User: The target is a DUF5062 domain-containing protein, or one domain of it: MSKSSKLHNEDKLVKKALEIAGKMAKMQGFDLPQSPQPVKVKAIYLFLVDAKQITPLPESKLDGANIKHRLALWIHNALPDNDPLK

The starting nanobody, numbered sequentially, is: DVQLQASGGGSVQAGGSLRLSCVASQNLSIFYSMGWYRQVPGSQRERVALILGEVTLYAGSVEGRFTISRDNAKNSIYLQMNNLKPEDSAVYYCRAFRYDSYWGQGTQVTVSS

Predicted structure:
């Protein structure tokens, strides 16, 4: 079983999270390219932790799948109730 | 408790270079992020450069001129500042983040035209 329950549309939510976080970084003048590469996904996760948008994962759960799930949860909760990704 | 000590500021003419240093009292591996910020009186601190794991980010106004780096053995992060401009004049603060922000005391950089 996965490390946590997957959301409906989780892969698309992750893609949206990478897009939105990249725009937030760009508004601060940083070029943080949206990319599925693990190093860049982790950097986006850390950017959001630094910006206090998400709480950090426990070190025992810090892996690629759990990072993606945390990003998916973050954007899921931020989207309007009528968004197709919900 | 985490303490950060910043140093390396000074006065320089435009086009010059300075290297800032920040020594942490803890291993750098415990932090989620580390970086440099700057502040001009009457304004909010702005982000200058950030380390996020293996990725470094820069404000657009300093990209190509400033380089952030770390030396884990010395518990230190650095900011190499090249081709300095008068608009770079500010107090520079290092920051490390783990649940809370820890700030250095600041080091003044003054760039004269």
């Amino acid at each position: 079983m996965s490390k946590s329950s997957k959301l409906h549309n989780e892969d698309k939510l992750v893609k949206k999270a990478l897009e939105i976080a990249g725009k937030m970084a760009k508004m601060q003048g940083f070029d943080l390219p949206q990319s599925p590469q693990p190093v860049k996904v982790k950097a986006i996760y850390l950017f959001l932790v630094d910006a206090k948008q998400i709480t950090p994962l426990p070190e025992s759960k810090l892996d690629g799948a759990n990072i993606k799930h945390r990003l998916a949860l973050w954007i899921h909760n931020a989207l309007p109730d009528n968004d197709p990704l919900k | 408790d985490v303490q950060l000590q910043a140093s390396g500021g000074g006065s320089v003419q435009a086009g010059g270079s300075l290297r800032l240093s920040c020594v942490a009292s803890q291993n750098l591996s415990i932090f989620y992020s580390m970086g440099w910020y700057r502040q001009v009186p009457g304004s909010q601190r702005e982000r200058v450069a950030l380390i996020l794991g293996e990725v470094t980010l820069y404000a657009g106004s300093v990209e190509g001129r400033f380089t952030i780096s770390r030396d884990n053995a010395k518990n230190s992060i650095y900011l190499q500042m090249n081709n300095l401009k008068p608009e770079d004049s500010a107090v520079y603060y290092c920051r490390a983040f783990r649940y809370d922000s820890y700030w250095g005391q600041g080091t003044q950089v003054t760039v004269s035209s």

Where does it sit?

Reply: It covers a helical stretch of the target, from V39 to A51, and nearby loops carrying F30, L32, P56 and E59. All structures and binding effects here are computed, so however plausible, they remain unmeasured.

User: What does the nanobody variant S33R+Y58F+Y99H do?

Reply: S33 in CDR1 hydrogen-bonds to target D50, Y58 in CDR2 grazes target G29 and F30, and Y99 in CDR3 rests on target P56. The variant is predicted to impair binding. No reliable pose emerges, leaving the cause open.

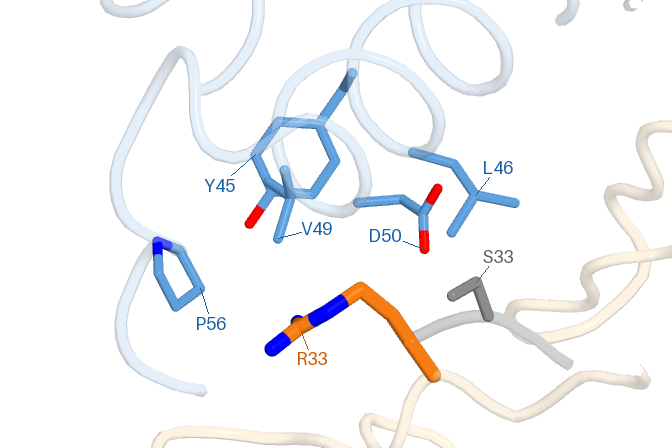
S33R near target L46, V49 and D50, with the old side chain gray, the new one orange and target residues blue. In every panel, a dashed line is a polar contact in that particular model; a bond that most other predictions lack is treated as absent in the text.

User: And Y32F+E54F+A59H?

Reply: Y32 lies against target L46, V49 and P56, E54 meets target V39, and A59 skims target G29 and F30. This combination is predicted to bind far more weakly. Its placement is uncertain, and no single mutation can be blamed.

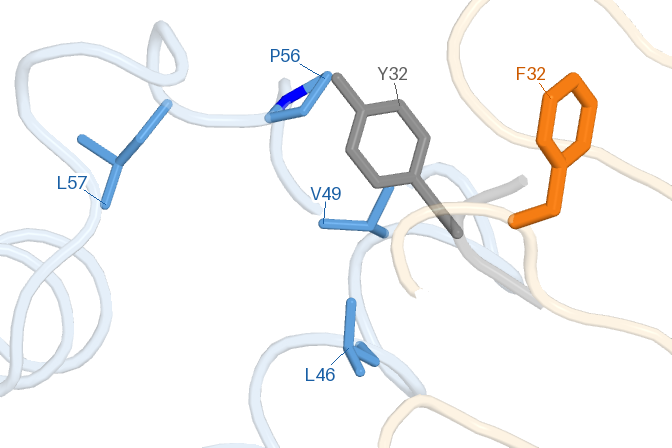
Y32F, overlaid on the baseline pose, near target L46, V49 and P56.

User: What about L57S+R95K?

Reply: L57 packs against target F30 and L32, while R95 forms a salt bridge with target D50. The pair is predicted to impair binding severely, with no dependable pose. Lysine keeps the charge, so losing leucine's hydrophobic surface seems the likelier cause.

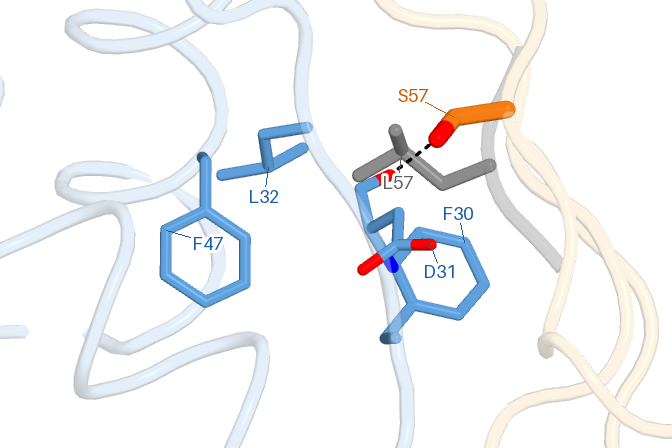
L57S beside target F30 and L32.

User: How does I30V+Y58V fare?

Reply: I30 in CDR1 has no lasting target contact, and Y58 only brushes target G29 and F30. The variant is predicted to bind much more tightly and becomes the baseline. Neither valine adds contacts, but binder A59 now packs on target F30. CDR2 may settle better, though the contacts hardly explain so large a gain.

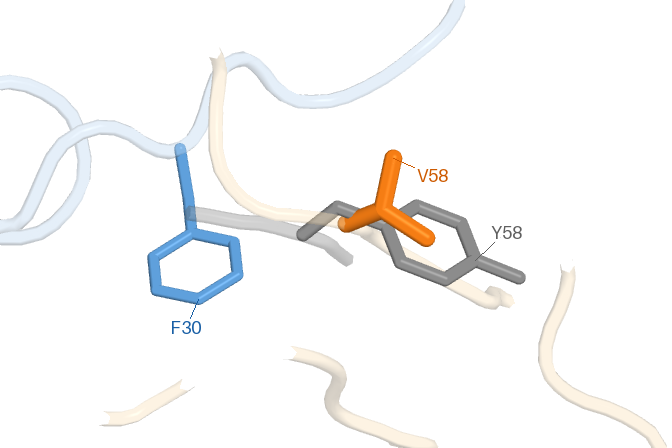
Y58V near target F30.

User: What if Y32, against target L46, V49 and P56, becomes histidine?

Reply: Y32H is predicted to improve binding and is carried forward. H32 touches target L46, E59 and L62 and hydrogen-bonds to E59. Target D50 loses its contacts with binder S33 and F97 but gains hydrogen bonds from framework Y37 and, through its backbone, R47. The smaller polar ring probably permits a better seating.

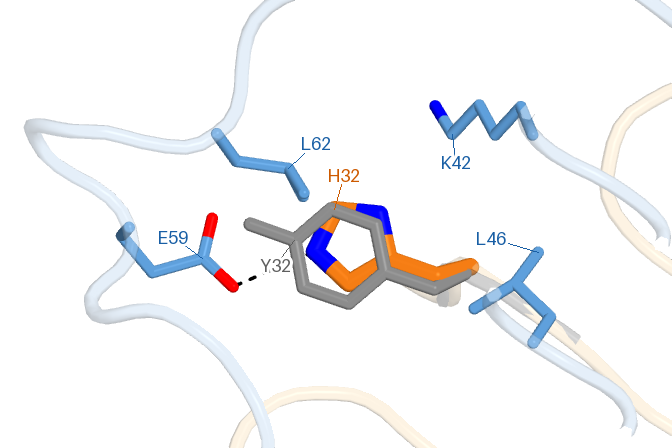
Y32H near target L46, E59 and L62, with the old binder overlaid on the new pose.

User: And H32N, replacing that ring beside target L46, E59 and L62?

Reply: Binding is predicted to be weaker. N32 keeps only target L46, suggesting that polarity without histidine's reach and flat surface is insufficient.

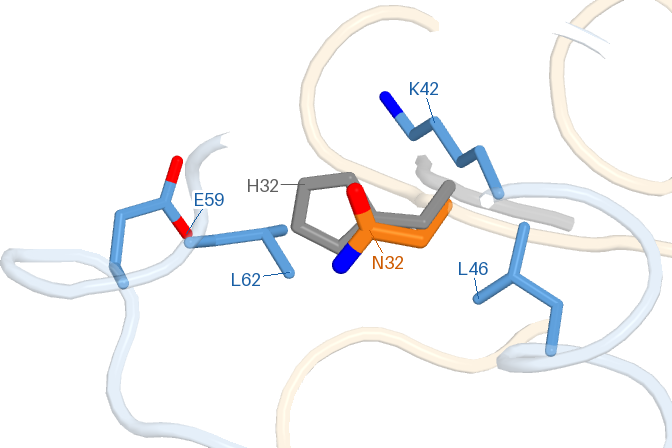
H32N near target L46, E59 and L62.

User: S101 in CDR3 has no steady partner. What does S101D do?

Reply: It is predicted to impair binding. D101 forms a salt bridge with target K52, but binder H32 loses target L46 and E59. The new charge pair may pull the nanobody away from more valuable contacts.

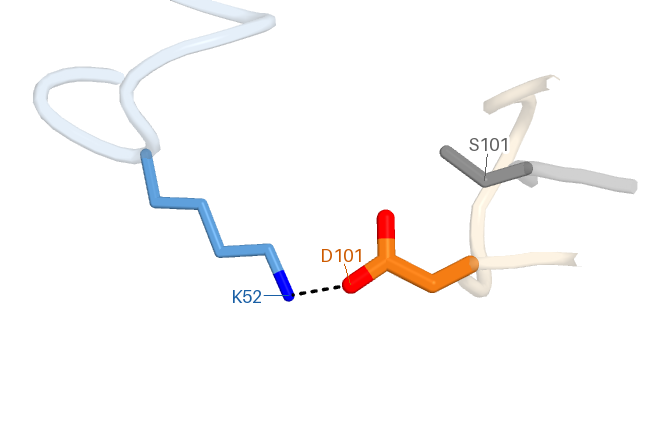
S101D with target K52.

User: What happens with L50I+G53K+Y99K?

Reply: L50 sits against target F30 and F47, G53 lightly touches target L46, and Y99 now rests on target E59. Much weaker binding is predicted, without a trustworthy pose. Altered packing or crowding at position 53 could be responsible.

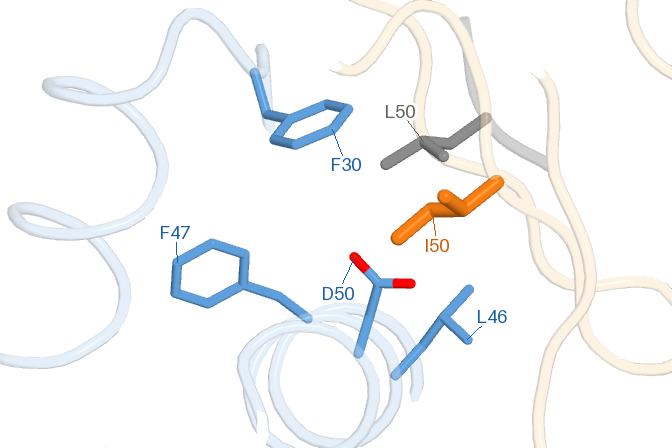
L50I near target F30 and F47.

User: And S33M+F97D?

Reply: S33 now just grazes target L46, while F97 covers target L46, V49 and P56. These mutations are predicted to impair binding greatly. M33 reaches target D50, but D97 holds no steady contact. Swapping an aromatic ring for a charge at a hydrophobic patch is a plausible cause.

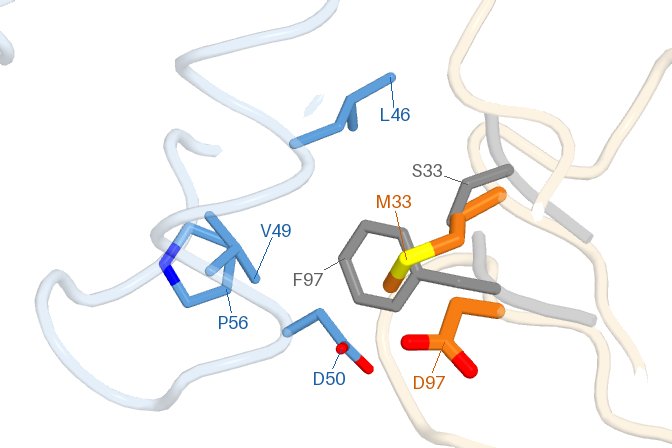
F97D and S33M near target L46, V49, D50 and P56.

User: What about V58W+R95S?

Reply: V58 skims target G29 and F30, and R95 pairs with target D50. The variant is predicted to bind more weakly. W58 adds no contact despite its size, and S95 loses the salt bridge, which may account for the decline.

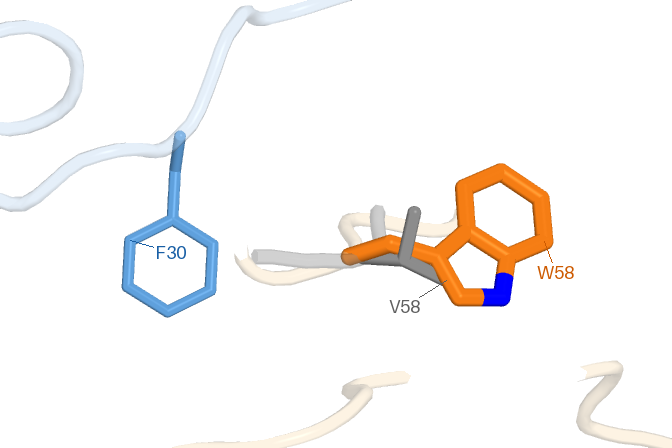
V58W near target F30.

User: How about V55E+A59V+R95K?

Reply: V55 touches target P33 and A43, A59 meets target F30, and R95 bridges to target D50. Together they are predicted to improve binding, giving a new baseline. E55 packs on target V39, K40 and A43 and forms a salt bridge with K40. V59 touches target G29 as well as F30, and K95 retains the bridge to D50. Charge pairing and fuller packing may both contribute.

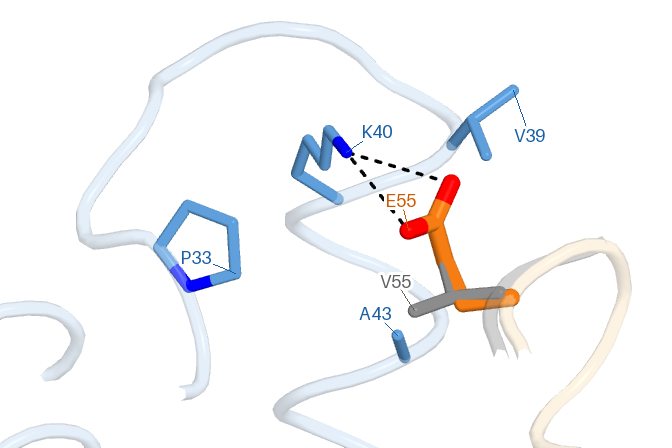
V55E near target V39, K40 and A43.

User: G53 makes only glancing contact with target L46. What does G53L change?

Reply: It is predicted to bind far more weakly. L53 contacts target V39, K42 and L46, while binder E55 loses target V39. Despite the added contacts, the loop probably needs glycine's small size or backbone freedom.

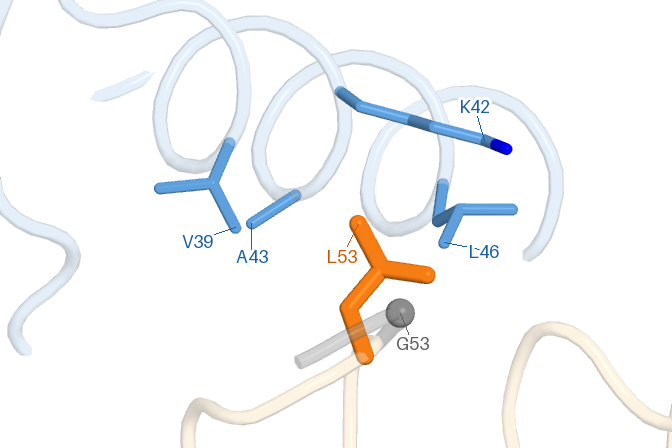
G53L near target V39, K42 and L46.

User: And L50F+E54K?

Reply: L50 packs against target F30 and F47, and E54 against target V39. This pair is predicted to impair binding sharply, and no convincing pose results. Phenylalanine might crowd the target's rings, or lysine might be repelled by target K40 and K42.

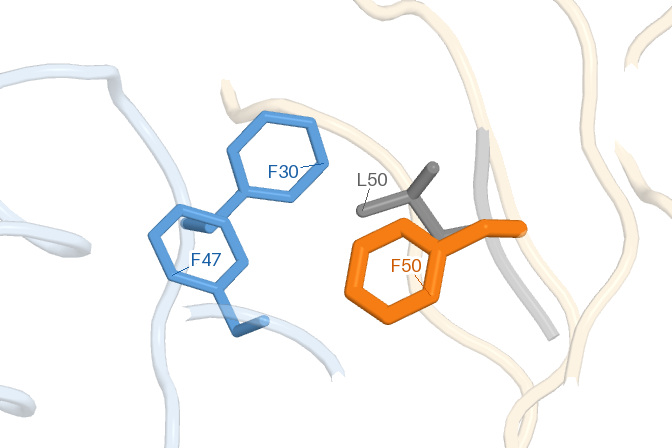
L50F, overlaid on the baseline pose, near target F30 and F47.

User: What does L57D+V58I do?

Reply: L57 lies on target F30 and L32, with V58 barely reaching target G29 and F30. The variant is predicted to bind much more weakly, its position unresolved. As with serine earlier, a polar residue at 57 likely suits this greasy patch poorly.

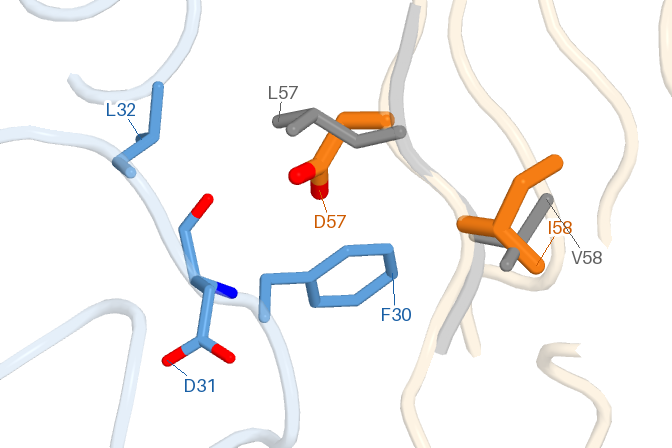
L57D and V58I, overlaid on the baseline pose, near target F30, D31 and L32.

User: And E55Y+L57I?

Reply: E55 contacts target V39, K40 and A43, including the salt bridge, and L57 covers target F30 and L32. Predicted binding is essentially unchanged, so the baseline stays. Y55 packs on target L32, P33 and A43, while I57 keeps leucine's partners and adds target D31. The new packing may offset the lost bridge.

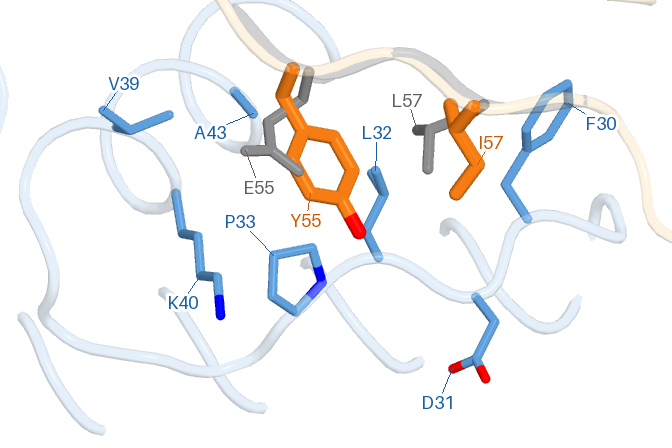
E55Y and L57I near target F30, L32, P33, K40 and A43.

User: What about S33D+G53R, where both original residues graze target L46?

Reply: They are predicted to impair binding heavily, leaving no credible pose. Arginine fits the pattern of trouble with larger residues at 53, though aspartate could also repel target D50.

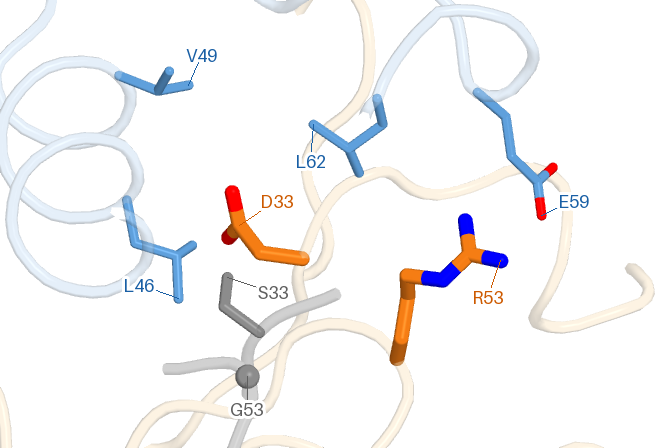
S33D and G53R near target L46, V49, E59 and L62.

User: How does V59A+R98S fare?

Reply: V59 packs on target G29 and F30, and R98 now only brushes target E59. The variant is predicted to bind about as tightly as the baseline, which is retained. A59 keeps target F30, S98 still skims target E59, and binder Y99 gains target P56 and L57. Neither larger side chain appears essential.

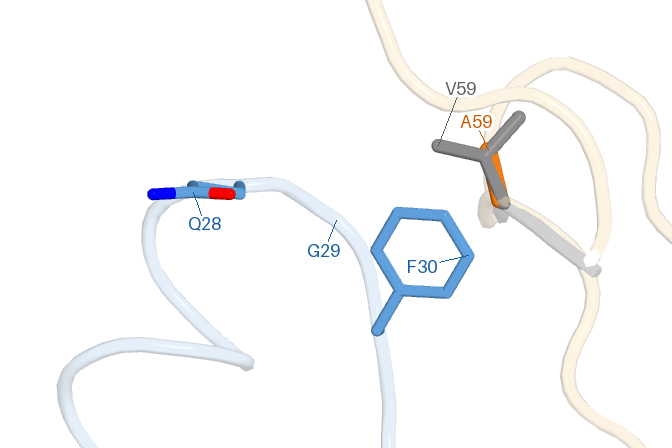
V59A near target G29 and F30.

User: Which design is best overall?

Reply: The one carrying I30V+Y32H+V55E+Y58V+A59V+R95K, which has a confidently modelled interface and is predicted to bind far more tightly than the start: DVQLQASGGGSVQAGGSLRLSCVASQNLSVFHSMGWYRQVPGSQRERVALILGEETLVVGSVEGRFTISRDNAKNSIYLQMNNLKPEDSAVYYCKAFRYDSYWGQGTQVTVSS

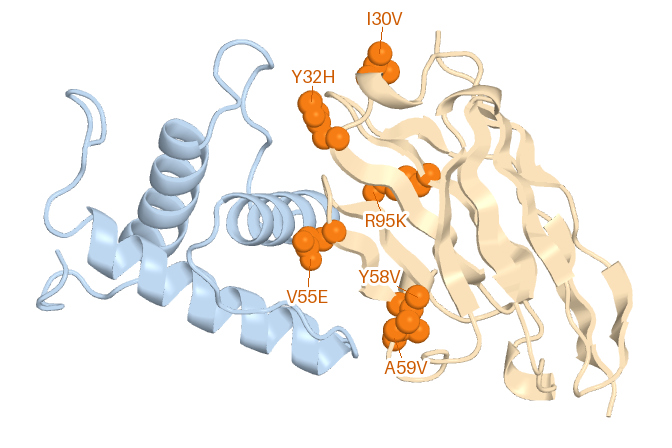
The final complex, with the target pale blue, the binder pale orange and side chains differing from the start as orange spheres.

User: What does this target want from a binder?

Reply: The predictions favor hydrophobic packing alongside well-placed polar contacts. Binder L50, L52 and leucine or isoleucine at 57 cover target F30, L32, A43, L46 and F47, while aromatic F97 covers target L46, V49 and P56. Target D50 takes a hydrogen bond from binder Y37 and salt bridges from R47 and a positive residue at 95. Histidine is favored at binder position 32, reaching target E59 and L62. Position 55 accepts glutamate or tyrosine in the combinations tried, and the best design has valines at 30 and 58, whose separate roles are unclear.

The predictions argue against replacing binder G53 with a large residue and, less directly because other mutations came along, against polar residues at 57, an acid at 97 or losing the charge at 95. They also disfavor added contacts, like that of D101, that come at the expense of the existing interface.